The target is the sulfur carrier protein ThiS from an Actinomycetes bacterium, and the binder is a nanobody.

Target sequence: MISIRLNGNEEQFPDDATLAEVVQHITSATQGIAVAVDEHVIRRTDWASTALHSGAQVDVLTAVQGG
Starting nanobody, numbered sequentially along the chain: QVQLQESGGGLVQAGGSLRLSCAGSGRTDIIGDMAWFRQAPGKEREFVSSILWDDGIGVYRDSVKGRFTIARDNAANAVYLQMNSLKPEDTAVYYCAALHKYSPNGYWGQGTQVTVSS

The two are predicted to dock like this:
């Protein structure tokens, strides 16, 4: 298990978790998402290939939902 | 290379508004997504908002949703952050960032100070 800071909250994930899996934990949306790891924006095409280490800061931003 | 220049920061009372601007120059043809980060003293720099190149969708950190609006002017290679209902906890240096269209590289501005007094 690794511990990451996800949107300001400490969360635990498997040692081999990818950024794509972490994003899926936050949202099931298929668009309107941006992600940064340790202050670096990670493009969507890299999410599945981006591994995370314990102590990573992960910020997941989403669109504003209208009614 | 790409240069980013922020402007629009300043001192404002709680409840007030500011509009930040970030203009890109240089190799503007390679600028993809544009974003705002902020860093308060003694805290980590945090991702605040981004506007996606492909569809123009604005995305936001939960703590600013409904108060901040990101907009992009592609002709000017600029991004704007309209900040309404400002709170003392919004006090930070705000950084403009741009993602390269074709690589994982990113570019940073120098930052602009926003101070929200109670």
């Amino acid at each position: 298990m690794i511990s990451i800071r996800l949107n300001g909250n400490e969360e635990q994930f498997p040692d081999d978790a990818t950024l794509a899996e972490v994003v899926q934990h936050i949202t099931s949306a298929t668009q309107g998402i941006a992600v940064a790891v340790d202050e670096h924006v990670i493009r969507r095409t890299d999410w599945a290939s981006t591994a995370l280490h314990s102590g990573a800061q992960v910020d997941v931003l989403t669109a504003v939902q209208g009614g | 290379q790409v240069q980013l220049q922020e402007s629009g920061g300043g001192l404002v009372q709680a409840g007030g508004s500011l509009r930040l601007s970030c203009a890109g120059s240089g190799r503007t043809d390679i600028i993809g997504d544009m974003a705002w980060f902020r860093q308060a003293p003694g805290k980590e720099r945090e991702f605040v908002s981004s506007i996606l190149w492909d569809d123009g969708i604005g995305v936001y950190r939960d703590s600013v949703k409904g108060r901040f609006t990101i907009a992009r002017d592609n002709a000017a290679n600029a991004v704007y952050l309209q900040m309404n209902s400002l709170k003392p906890e919004d006090t930070a240096v705000y950084y403009c960032a741009a993602l390269h269209k074709y690589s994982p590289n990113g570019y940073w501005g120098q930052g602009t100070q926003v101070t929200v007094s109670s």

The structures and the changes in binding described here are all computed predictions; none was measured.

The first variant put phenylalanine in place of Leu52, in the binder's second CDR loop. It ranked far lower than the starting design. Leu52 had packed against the target's Gly32, whereas the model could not settle on a reliable placement for the variant. The larger aromatic ring may have been too bulky for this spot with the rest of the loop unchanged. The starting design remained the working design.

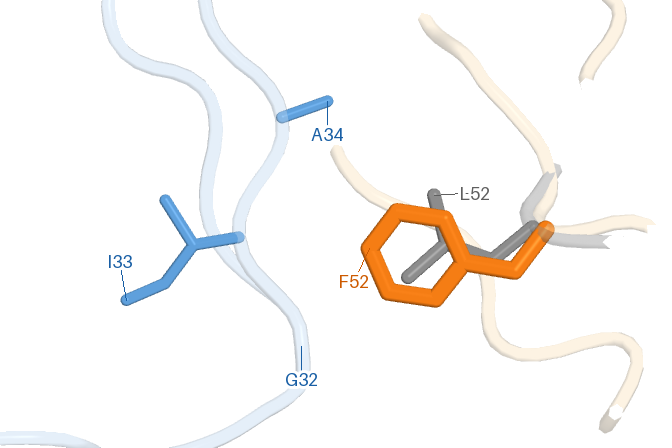
Leucine (gray) to phenylalanine (orange) at binder position 52, laid onto the earlier pose, with target residues Gly32, Ile33 and Ala34 in blue. Here and below, any dashes link polar atoms that lie close in one sampled model; the description keeps to bonds found in a majority of the models.

The next variant repeated phenylalanine in place of Leu52 and added glutamate in place of Asp29, in the first CDR loop, and threonine in place of Ser103, in the third. It too was expected to reduce affinity greatly. Asp29 had made no lasting contact with the target and Ser103 had only grazed the target's Arg43, so the two added swaps put little at stake directly. Again no trustworthy pose emerged, and they evidently did not rescue Phe52.

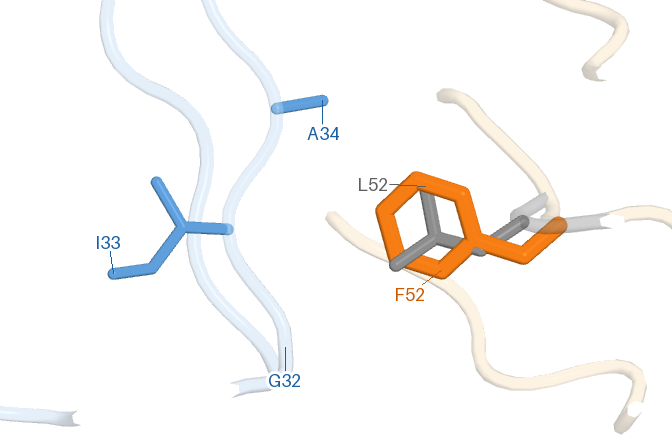
The Leu52 to phenylalanine swap, laid onto the earlier pose near target residues Gly32, Ile33 and Ala34.

Three swaps followed together: isoleucine in place of Leu52, isoleucine in place of Val59 and glycine in place of Pro104. This variant ranked far lower than the working design. Val59, also in the second CDR, had packed on the target's Gly32, Leu61 and Thr62, while Pro104 had lightly touched Arg43 and Asp46. The binding arrangement could not be predicted with confidence. Isoleucine's extra bulk at position 59 may have fitted poorly, but this variant cannot separate the three swaps.

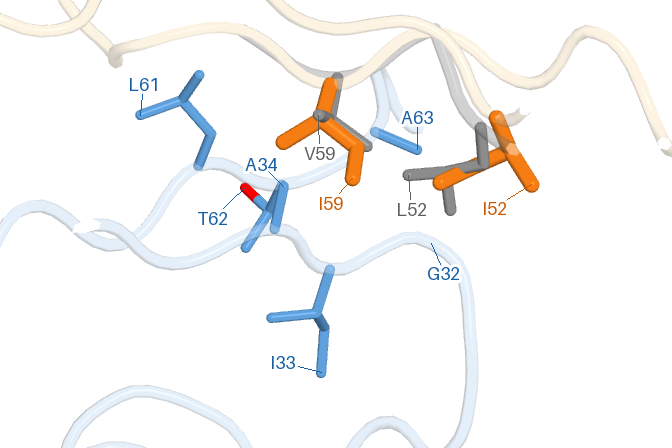
Isoleucine at binder positions 52 and 59, laid onto the earlier pose, with target residues Gly32, Ile33, Ala34, Leu61, Thr62 and Ala63.

Another triple variant carried threonine in place of Ile57, aspartate in place of Gly58 and lysine in place of Leu99. A large loss of affinity was predicted. Ile57 had packed on the target's Gly32, Gly58 had skimmed Ala63 and Val64, and Leu99, in the third CDR, had lain close to Val41 and Arg43. No dependable interface was modelled afterward. Lysine near the target's Arg43 would set two positive charges close together, a possible contributor among three changes.

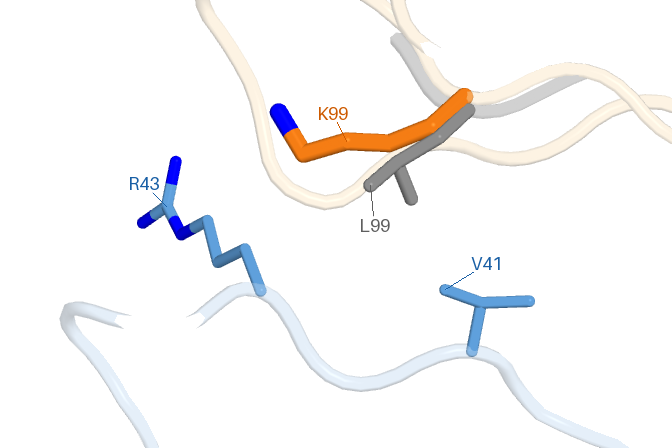
The Leu99 to lysine swap, laid onto the earlier pose beside target residues Val41 and Arg43.

Next came a single swap in the third CDR, leucine in place of Asn105. Its ranking was essentially level with the working design, which was kept. Neither side chain held a steady contact with the target. Elsewhere in the loop, the backbones of His100, Lys101 and Ser103 gained hydrogen bonds to the target's Arg43, yet no predicted benefit followed. The contacts do not explain why.

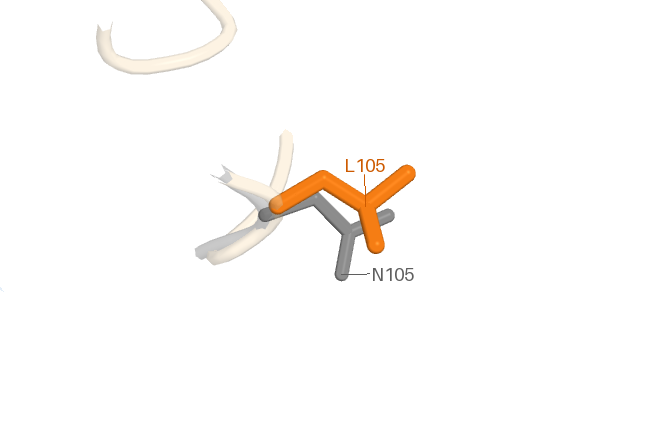
Leucine in place of Asn105 in the binder's third CDR.

Phenylalanine in place of Ser50, in the second CDR, also left predicted affinity about where it was. The small serine had only brushed the target's Ala34 and Leu61; the ring packed on Ala34 and Val41. Arg45 gained a salt bridge with the target's Glu39, and the backbones of His100 and Ser103 gained hydrogen bonds to Arg43, but Ile57 lost its packing on Gly32. These gains and that loss may have roughly offset one another.

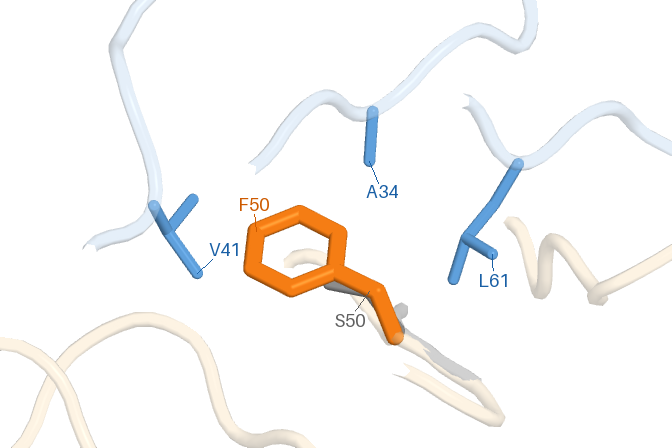
Phenylalanine in place of Ser50, with target residues Ala34, Val41 and Leu61.

With glutamine in place of Ile57, tested alone, the variant ranked far below the working design. Ile57 had offered a nonpolar side chain to the target's Gly32; with glutamine there, the model found no convincing way for the two proteins to dock. A polar side chain was probably a poor substitute at this contact.

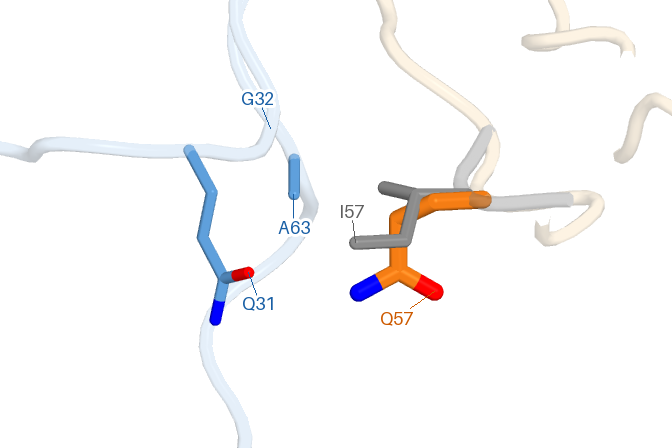
The Ile57 to glutamine swap, laid onto the earlier pose near target residues Gln31, Gly32 and Ala63.

A further variant combined isoleucine in place of Ser50, serine in place of Leu52 and methionine in place of Tyr102. It was expected to reduce affinity, though less severely. Ile50 packed on the target's Val41, but Ser52 held no steady contact where Leu52 had packed on Gly32. Met102 grazed Arg43 much as Tyr102 had. Arg61 added packing on Leu61 and the Lys101 backbone a hydrogen bond to Arg43, while Ile57 came away from Gly32 and the Arg45 backbone lost its hydrogen bond to Glu39. Serine is probably too small and polar to replace Leu52's contact, although the other swaps may share the blame.

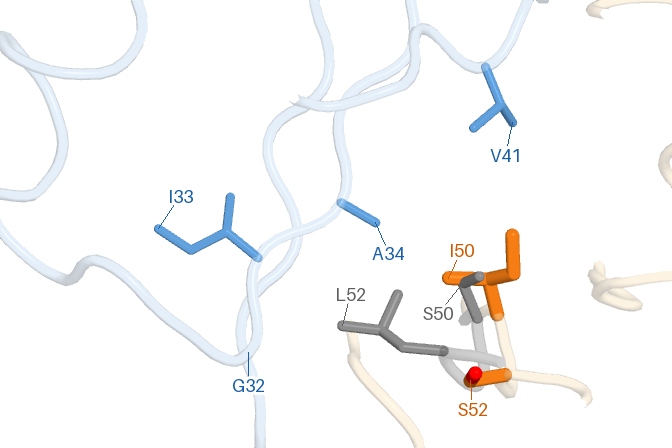
Isoleucine at binder position 50 and serine at position 52, with target residues Gly32, Ile33, Ala34 and Val41.

Isoleucine in place of Leu52 was then tried by itself. It ranked far lower, with no reliable pose to replace the one in which Leu52 packed on the target's Gly32. Isoleucine is as nonpolar as leucine and of equal size, so greasiness alone did not secure this position; its different branching may matter.

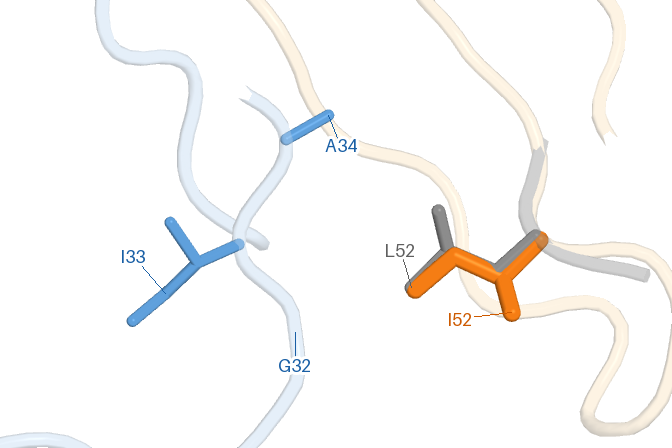
The Leu52 to isoleucine swap, laid onto the earlier pose near target residues Gly32, Ile33 and Ala34.

Glutamate in place of Leu52 was likewise predicted to weaken binding greatly. The leucine's packing on the target's Gly32 gave way to a model without a dependable interface. A negative charge was probably unwelcome where a nonpolar side chain had sat.

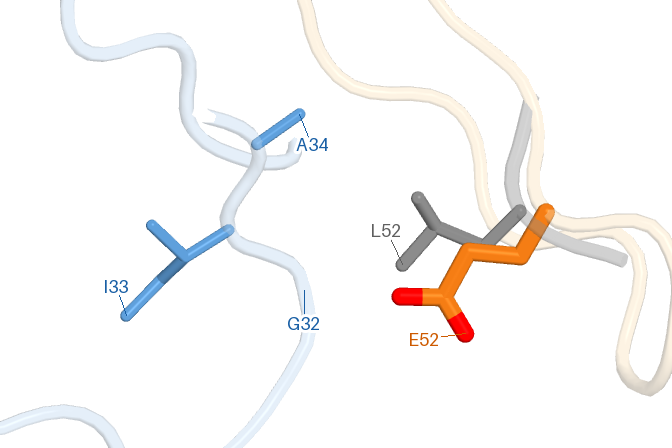
The Leu52 to glutamate swap, laid onto the earlier pose near target residues Gly32, Ile33 and Ala34.

Phenylalanine in place of Leu52 returned, now with glutamate in place of Asp29 and phenylalanine in place of Trp53. This variant ranked higher and was expected to enhance affinity. Phe52 packed on both Gly32 and Ala34 of the target, and the backbones of His100, Lys101 and Ser103 all hydrogen-bonded to Arg43, while Ile57 lost its packing on Gly32. Neither Glu29 nor Phe53 held a steady contact. Replacing Trp53 with the smaller phenylalanine may have made room for Phe52, but the swaps were not separated. All three were carried into the new working design.

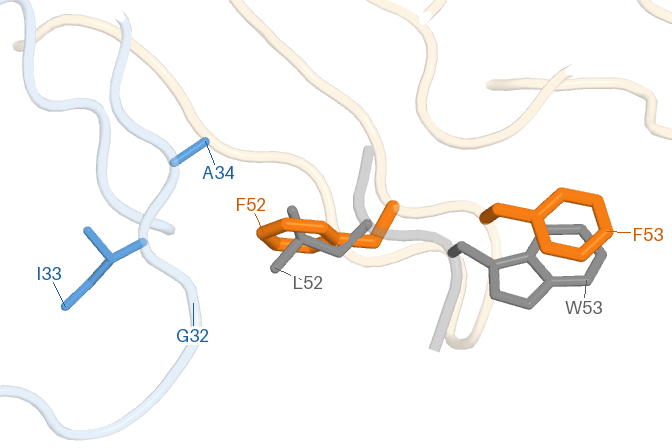
Phenylalanine at binder positions 52 and 53, with target residues Gly32, Ile33 and Ala34.

On that background, serine in place of Gly106, in the third CDR, was predicted to improve binding again. Neither glycine nor serine at this position held a steady contact with the target, so the contacts leave the gain unexplained. Ser106 joined the working design.

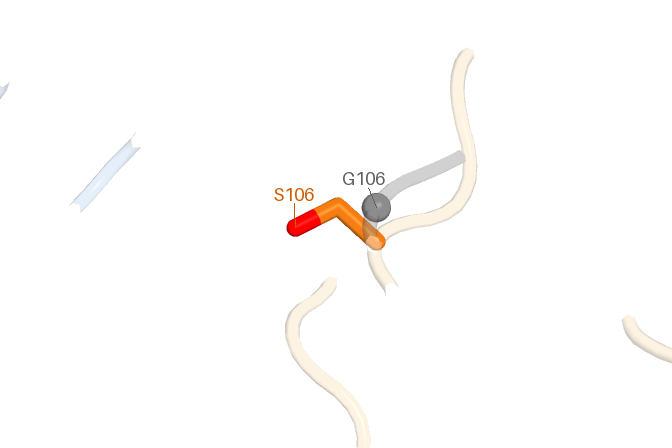
Serine in place of Gly106 in the binder's third CDR.

The next variant brought histidine in place of Ile57, threonine in place of Val59 and phenylalanine in place of His100. It ranked far lower. In the new working design, Ile57 only grazed the target's Ala63, but Val59 packed on Gly32, Leu61, Thr62 and Ala63, and the His100 backbone hydrogen-bonded to Arg43. The variant yielded no settled pose. Polar threonine may have served poorly in Val59's nonpolar contacts, though any of the three could have contributed.

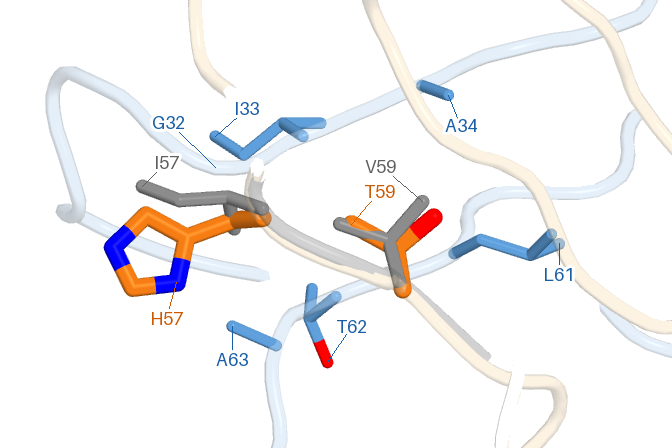
Histidine at binder position 57 and threonine at position 59, laid onto the earlier pose, with target residues Gly32, Ile33, Ala34, Leu61, Thr62 and Ala63.

Glutamine in place of Leu99 made almost no difference to the predicted affinity. Leu99 had packed on the target's Val41, and Gln99 did the same. Glutamine is polar but uncharged and similar in length, which may be why it was tolerated. The working design stayed as it was.

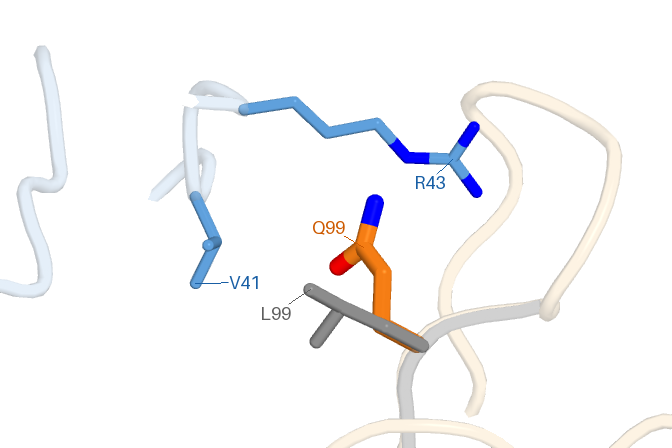
Glutamine in place of Leu99, with target residues Val41 and Arg43.

Three aspartates were then introduced together, in place of Leu99, Lys101 and Asn105. The variant ranked lower than the working design. Asp99 only skimmed the target's Val41, Asp101 lost Lys101's slight touch on Arg43, and Asp105, like Asn105, had no steady contact. The backbone hydrogen bonds from His100 and Ser103 to Arg43 also disappeared. Short, charged aspartate was probably a weak replacement for Leu99's packing, and the added negative charges brought no predicted advantage beside the positive Arg43.

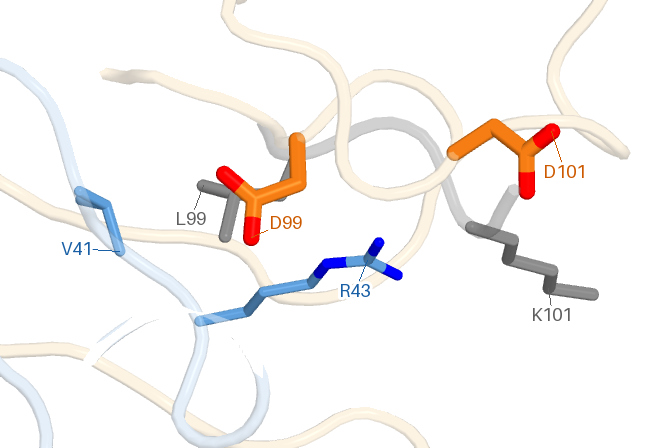
Aspartate at binder positions 99 and 101, with target residues Val41 and Arg43.

Another combination used glycine in place of Ser50, isoleucine in place of Val59 and tyrosine in place of Leu99. A severe loss of affinity was predicted. Ser50 had barely met the target's Ala34 and Leu61, but Val59 and Leu99 had both packed firmly, the latter on Val41. No credible interface was modelled. As before, Ile59 may have been too large, but its effect was not isolated.

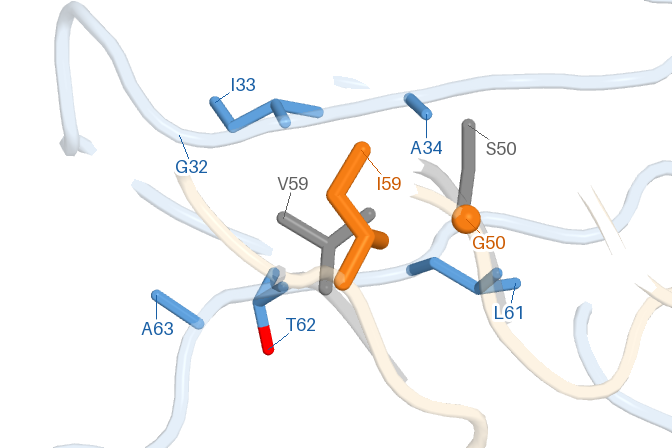
Glycine at binder position 50 and isoleucine at position 59, laid onto the earlier pose, with target residues Gly32, Ile33, Ala34, Leu61, Thr62 and Ala63.

Methionine in place of Gly58, tryptophan in place of Lys101 and aspartate in place of Ser103 made up the following variant, which ranked lower. Met58 merely brushed the target's Ala63 and Val64. The Trp101 backbone gained a hydrogen bond to Arg43, but position 103 lost its own. Arg61 gained packing on Leu61, while Phe52 shifted its packing from Gly32 to Ala34. Losing the Gly32 contact may have cost more than the new contacts returned.

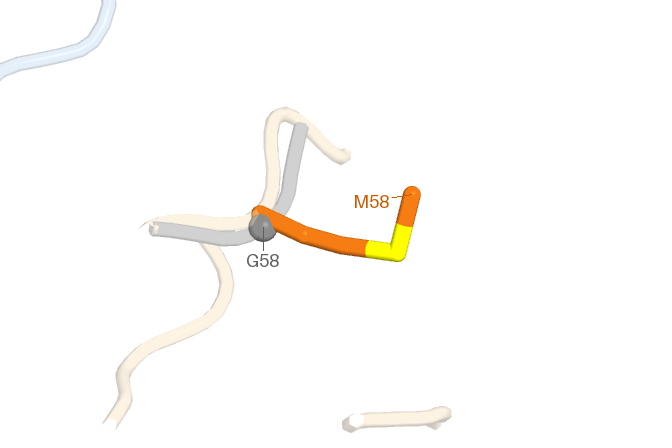
Methionine in place of Gly58 in the binder's second CDR.

The last variant placed tryptophan at Met34, in the first CDR, leucine at Phe52 and serine at Phe53. It ranked about level with the working design, so nothing changed. Leu52 packed on the target's Gly32 as Phe52 had, while Trp34 and Ser53 made no steady contact. The backbone hydrogen bonds from His100 and Ser103 to Arg43 were lost without a clear predicted penalty. Leucine and phenylalanine are both nonpolar, which may be why either could serve here.

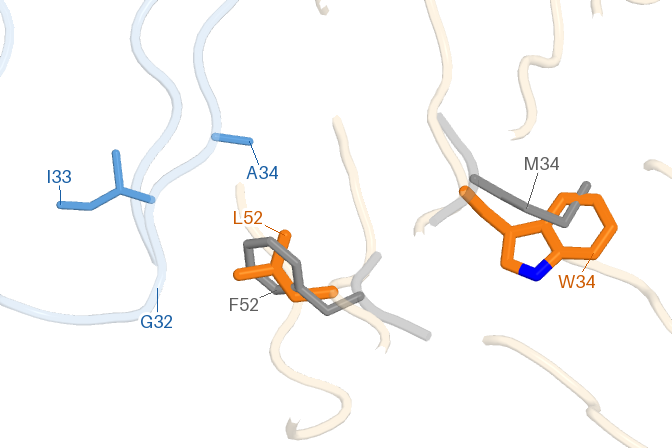
Leucine in place of Phe52 and tryptophan in place of Met34, with target residues Gly32, Ile33 and Ala34.

The best design was therefore the one carrying Glu29, Phe52, Phe53 and Ser106, predicted to bind far more strongly than the starting nanobody.

Final nanobody: QVQLQESGGGLVQAGGSLRLSCAGSGRTEIIGDMAWFRQAPGKEREFVSSIFFDDGIGVYRDSVKGRFTIARDNAANAVYLQMNSLKPEDTAVYYCAALHKYSPNSYWGQGTQVTVSS

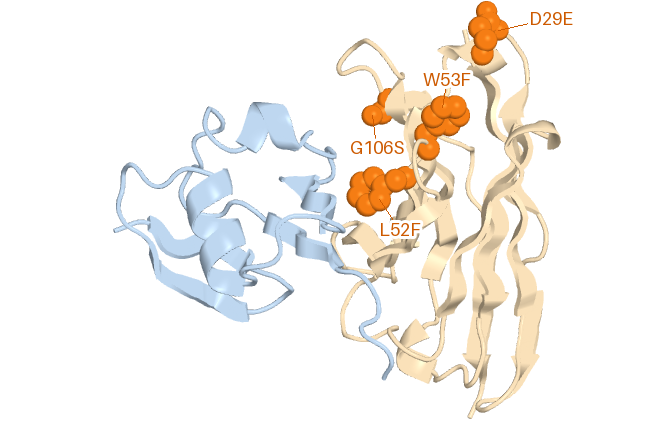
The whole final complex, with the target in pale blue, the binder in pale orange and the side chains that differ from the start as orange spheres.

The predictions favor a binder that covers this target's nonpolar patch and pairs with the charges around it. Much of the modelled interface comes from framework residues that were never varied, so their importance is inferred from contacts alone. Phe37 and Phe47 supply aromatic packing around the target's Ala36 and Val41; Glu44 pairs with Arg5, and Arg61 with Asp59. Lys65 hydrogen-bonds to Thr62, and the backbones of Arg45 and Tyr60 add further hydrogen bonds. These are sensible residues to keep.

Position 52 needs a nonpolar side chain against Gly32, but it depends on its surroundings: leucine worked in both settings, phenylalanine only alongside Glu29 and Phe53, and isoleucine and glutamate failed alone. Valine is the safest choice at 59, since every variant that changed it fell sharply, always with other swaps. At 57, isoleucine is favored over glutamine, at least in the starting design. Position 99 accepts leucine or glutamine against Val41; variants with lysine, aspartate or tyrosine there did worse, though never in isolation. Backbone hydrogen bonds to Arg43 accompany the best design, but gaining or losing them did not reliably change the ranking. Serine at 106 is favored for reasons the contacts do not show.